The target was the NERD domain-containing protein from Streptomyces calidiresistens.

Target sequence: MGTALDRLEPAGRRTLHSLPLPARAVLAHLTIGPGGVFAVHTVHAGGAPVVIGAPAGAEPAGDLIRVGSRTEPHPRLARRAAVRAARVLGRAAGEPVEVRPVLAVVAGRIRMVRRPADLPVLDMTDGTPPAVLDRGTPVLKPDRVEYLHALARDRRNWREE

Starting minibinder sequence: HIELSESAQLLIFAMPDEVEEEGEKIVKGMTETIKEQGLDPDEVFQEVLVATHSIDDPKEFIEAAEKKFEEVIKRAQQ

Every structure and binding effect described here was predicted by computation, not measured.

The first mutant changed leucine 49 to glutamate in the binder's third helix, and it ranked far worse than the starting design. Leu49 had rested against the target's Pro73, whereas the mutant could not be placed reliably on the target. A charged carboxylate was probably a poor partner for the nonpolar proline ring.

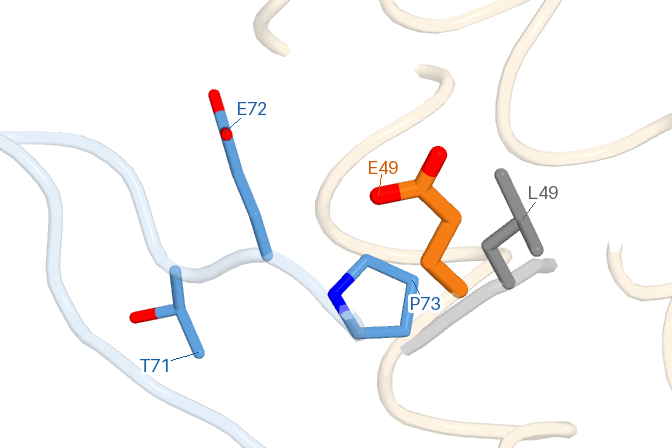
Leucine 49 to glutamate near the target's Thr71, Glu72 and Pro73, with the old side chain gray, the new one orange and target residues blue. Only one of the repeated predictions is pictured each time, with dashes for its possible hydrogen bonds; a bond that most other predictions lack is treated as absent in the text.

Changing methionine 15 to aspartate, in the loop after the binder's first helix, weakened the modelled interaction. Met15 had hydrogen bonded through its backbone to the target's Arg80. The mutant had no dependable binding position, so the cause was uncertain, though aspartate may have altered the loop's shape.

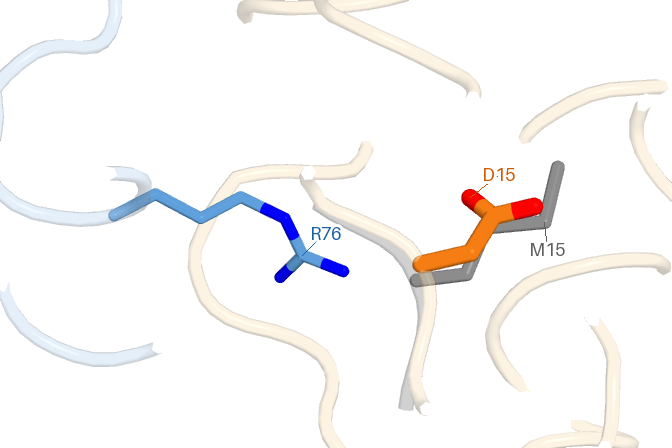
Methionine 15 to aspartate, with the target's Arg76.

Proline 16 to glutamate, in the same loop, left the ranking about unchanged. Proline had only grazed the target's Arg76 and Arg80, while glutamate formed a salt bridge with Arg80. However, binder Asp56 lost its salt bridge to Arg76 and binder Ile12 left the target's Ala23, perhaps cancelling the gain. The starting sequence remained the working design.

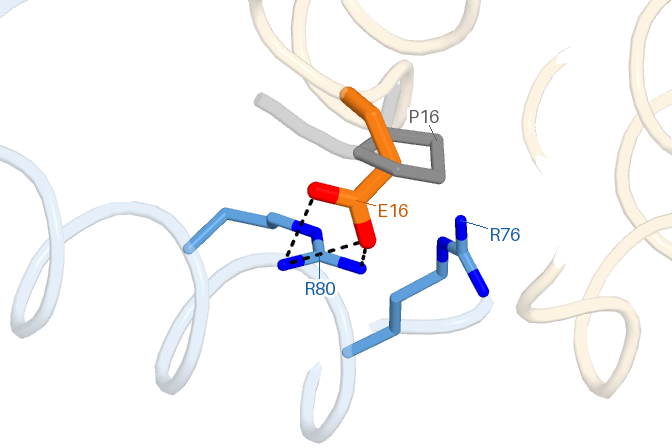
Proline 16 to glutamate, with the target's Arg76 and Arg80.

With phenylalanine 13 to glutamine, in the first helix, the predicted effect was positive. The ring had touched the target's Leu21, Ala25, Leu77, Arg80, Ala81 and Arg84; glutamine kept only the Ala25 contact and a backbone hydrogen bond to Arg84. Meanwhile binder Glu20 traded its Arg84 salt bridge for packing and a hydrogen bond at the target's Ala23, and binder His53 bonded to the backbone of the target's Glu59. Removing the bulky ring may have let the binder settle differently. This mutant became the working design.

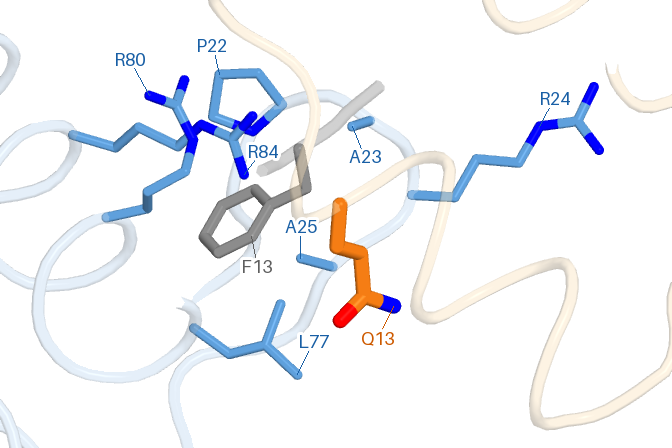
Phenylalanine 13 to glutamine, with the target's Ala23, Ala25, Leu77, Arg80 and Arg84.

The next mutant combined leucine 10 to glutamine in the first helix with aspartate 42 to serine in the third, and it underperformed in silico. Leu10 had packed against the target's Glu72 and Leu77, but glutamine reached only Pro73. Asp42 had lacked a stable partner, and serine merely brushed the target's Arg70. Lost hydrophobic packing was a plausible cause, although the two mutations could not be separated.

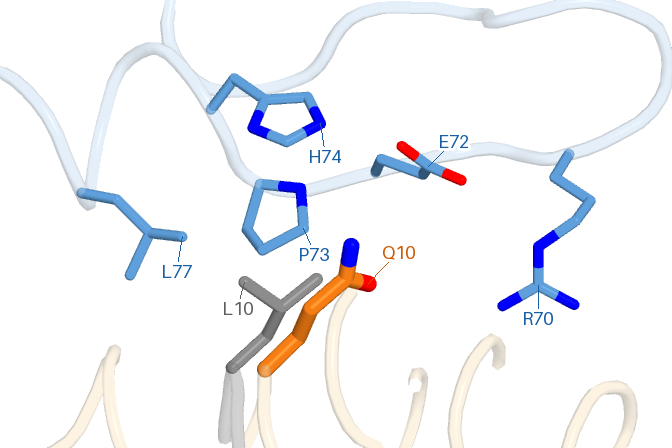
Leucine 10 to glutamine, with the target's Glu72, Pro73 and Leu77.

Glutamate 20 to aspartate in the second helix, together with phenylalanine 61 to tyrosine in the fourth, ranked about level with the working design. The shorter aspartate gave up contacts with the target's Pro22 and Ala23, and tyrosine largely withdrew from its Arg76. New packing by the binder's first helix on Pro73 and Leu77 may have compensated. Neither mutation was kept.

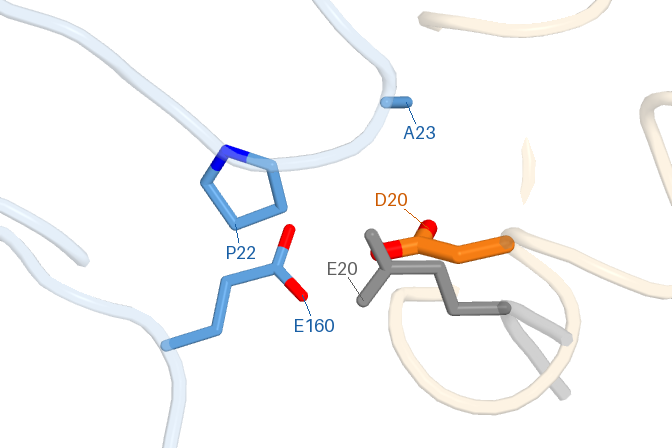
Glutamate 20 to aspartate, with the target's Pro22 and Ala23.

A mutant carrying glutamine 13 to arginine and leucine 49 to tyrosine was expected to be a weaker binder. Arg13 touched the target's Leu77 but lost the Ala25 contact and the backbone bond to Arg84. Tyr49 spread from Pro73 onto the target's Leu64 and Glu72. Added positive charge near the target's arginines may have hurt, as may the larger ring.

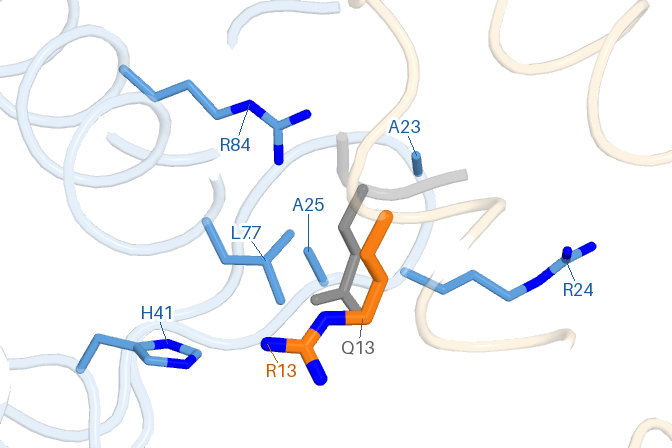
Glutamine 13 to arginine, with the target's Ala25, Leu77 and Arg84.

Serine 7 to lysine, in the first helix, ranked worse. Serine had scarcely reached the target's Arg70 and Glu72, whereas lysine formed a salt bridge with Glu72. Elsewhere, binder His53 lost its bond to Glu59, and binder Glu20 approached the target's like-charged Glu160. Those shifts, or placing a positive charge near Arg70, may have outweighed the new bridge.

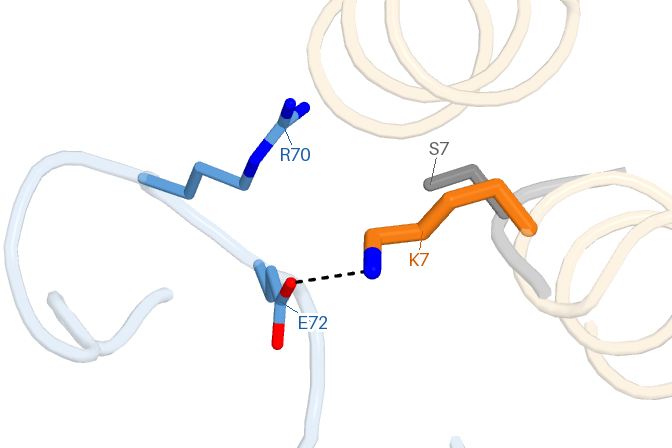
Serine 7 to lysine, with the target's Arg70 and Glu72.

For methionine 15 to asparagine, the predicted effect was negative. In the working design, the Met15 backbone bonded to the target's Arg80 and Arg84; with asparagine, only the Arg80 bond survived. Since neutral asparagine and charged aspartate both fared worse, charge alone seemed an unlikely explanation. Methionine may have helped hold the loop in position.

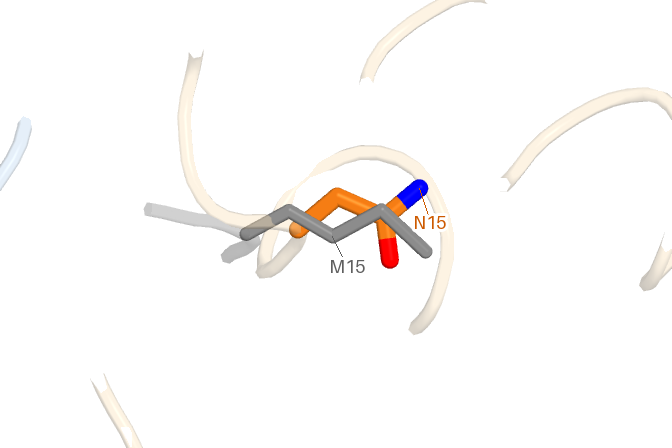
Methionine 15 to asparagine, with no target residue near enough to be drawn.

Histidine 53 to glutamine and serine 54 to isoleucine, both in the loop after the third helix, together weakened the modelled interaction. Gln53 retained packing on the target's Leu64 and a backbone bond to Arg76, but lost histidine's contacts with Glu59, Asp63 and Pro73. Like serine, Ile54 hardly touched the target. The loop's reduced contact probably contributed.

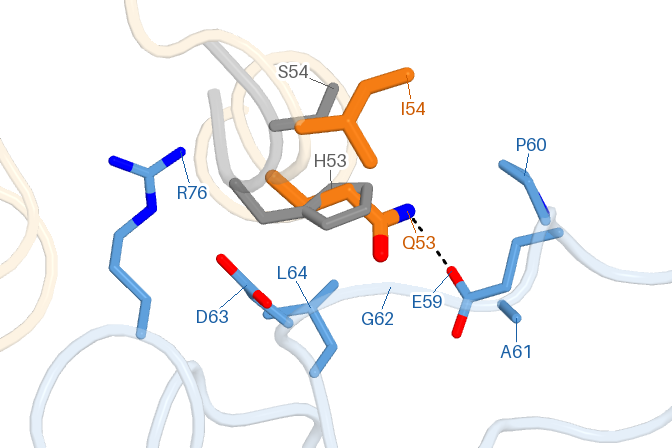
Histidine 53 to glutamine and serine 54 to isoleucine, with the target's Glu59, Asp63, Leu64 and Arg76.

Leucine 10 to phenylalanine, paired with histidine 53 to valine, outperformed the working design in silico. Phe10 kept leucine's contacts with the target's Glu72 and Leu77 and added Pro73 and His74. Val53 gave up Glu59 and Pro73 but packed against Asp63, Leu64 and Arg76, keeping the backbone bond to Arg76. Beside it, binder Ser54 gained a hydrogen bond to Asp63. Both nonpolar side chains may have fitted more snugly, though neither could be credited alone. Both entered the working design.

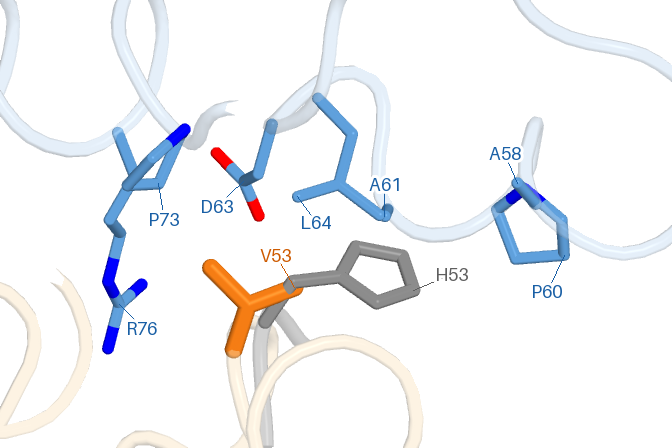
Histidine 53 to valine, with the target's Asp63, Leu64, Pro73 and Arg76.

The combination of phenylalanine 10 to tyrosine and serine 54 to isoleucine ranked worse. Tyr10 preserved the ring's packing and added a hydrogen bond to the target's Glu72. Ile54 replaced serine's hydrogen bond to the target's Asp63 with packing on Pro60 and Asp63. Either losing that bond or partly burying the tyrosine hydroxyl could have been costly.

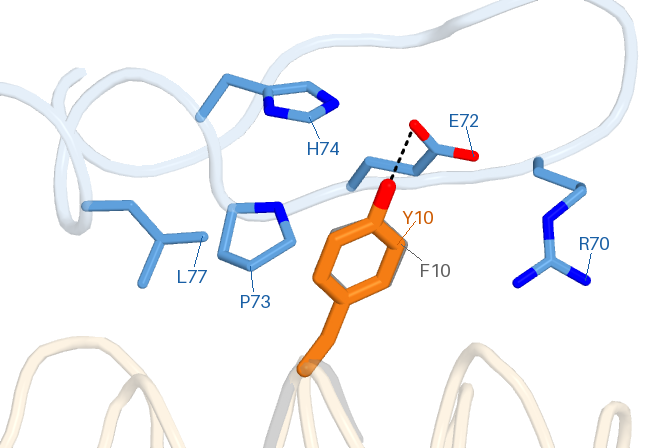
Phenylalanine 10 to tyrosine, with the target's Glu72, Pro73, His74 and Leu77.

Serine 7 to methionine strengthened the modelled interaction. Where serine had only skimmed the target's Arg70, methionine packed against it. A long, uncharged side chain can lie along arginine's hydrocarbon stem without the repulsion that lysine risks, which may explain their opposite outcomes. Met7 joined the working design.

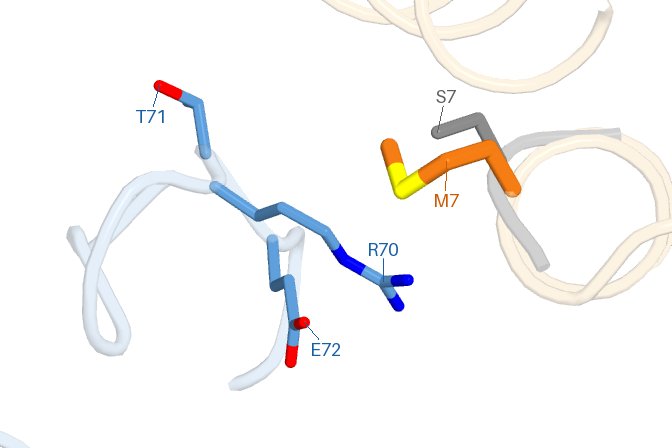
Serine 7 to methionine, with the target's Arg70, Thr71 and Glu72.

With phenylalanine 10 to arginine, the design was expected to be a much weaker binder. Arginine formed a salt bridge with the target's Glu72 and still touched Pro73, but abandoned His74 and Leu77. As with glutamine here, a polar side chain seemed unable to replace nonpolar packing.

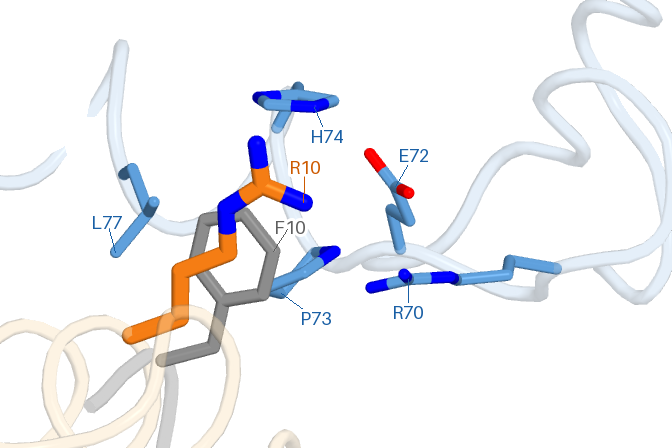
Phenylalanine 10 to arginine, with the target's Glu72, Pro73, His74 and Leu77.

Valine 50 to tyrosine, in the third helix, underperformed in silico. Tyrosine kept valine's packing on the target's Glu59 and Leu64, reached Pro60 and hydrogen bonded to the Glu59 backbone. These added contacts did not explain the decline; the ring may simply have been too bulky.

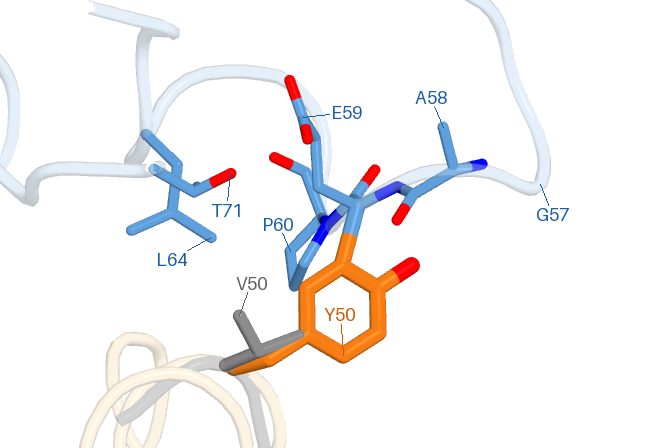
Valine 50 to tyrosine, with the target's Glu59, Pro60 and Leu64.

Isoleucine 12 to leucine, in the first helix, had an essentially neutral predicted effect. Both isomers made only glancing contact with the target's Ala23, suggesting a peripheral position. Binder Asp17 lost its salt bridge to the target's Arg87 without evident cost. The working design kept isoleucine.

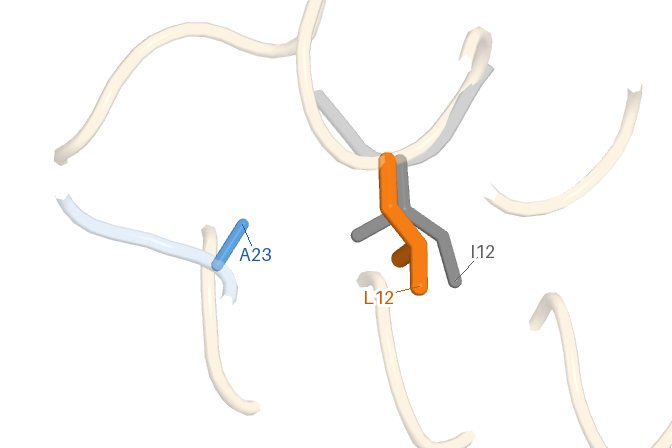
Isoleucine 12 to leucine, with the target's Ala23.

A mutant with glutamine 13 to tyrosine and methionine 15 to isoleucine ranked worse. Tyr13 kept the contact with the target's Ala25 and reached Leu77, while binder Phe10 lost Leu77, suggesting competition between the rings. Ile15 retained the backbone bond to Arg80. Either mutation could have been responsible, since earlier designs had fared better without a ring at 13 and with methionine at 15.

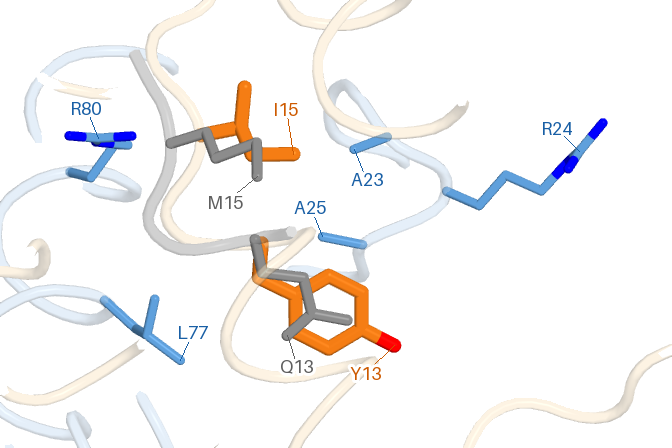
Glutamine 13 to tyrosine and methionine 15 to isoleucine, with the target's Ala25, Leu77 and Arg80.

The best design overall carried serine 7 to methionine, leucine 10 to phenylalanine, phenylalanine 13 to glutamine and histidine 53 to valine. It ranked far better than the start, and its interface was predicted with confidence.

Final sequence: HIELSEMAQFLIQAMPDEVEEEGEKIVKGMTETIKEQGLDPDEVFQEVLVATVSIDDPKEFIEAAEKKFEEVIKRAQQ

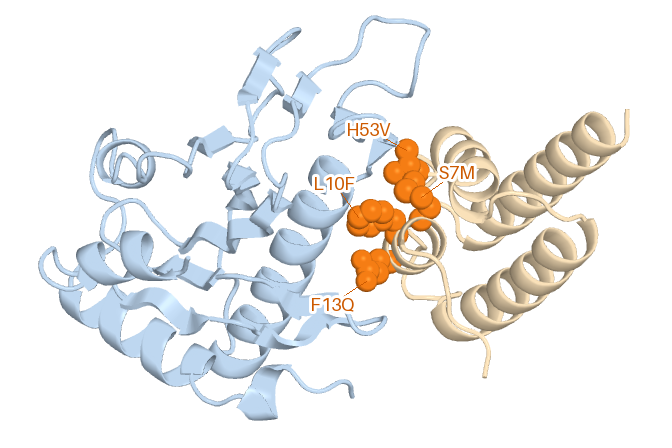
The final complex, with the target pale blue, the binder pale orange and the side chains that differ from the start as orange spheres.

The predictions favored nonpolar binder side chains along the target's stretch from Arg70 to Leu77: Met7 against Arg70, Phe10 across Glu72, Pro73, His74 and Leu77, and Leu49 on Pro73. Compact Val50 and Val53 covered the target's Leu64, although Val53 was only assessed as an improvement alongside Phe10. Glutamine was preferred to an aromatic ring at binder position 13, and methionine to every replacement tried at 15.

Polar contacts surrounded this packing in the final model. Binder Glu6 and Asp42 paired with the target's Arg70, Asp17 with Arg80 and Arg87, and Asp56 with Arg76, though these bridges were not tested by direct mutation. Binder Ser54 bonded to Asp63, while the binder backbone accepted bonds from Arg80 at position 15 and from Arg76 at 53 and 55.

The predictions disfavored positive charge at binder positions 7 and 10, even with a salt bridge to the target's Glu72, as well as acidic residues at 15 and 49 and tyrosine at 50. On this surface, well-fitted nonpolar side chains generally ranked above those that added a salt bridge or extra bulk.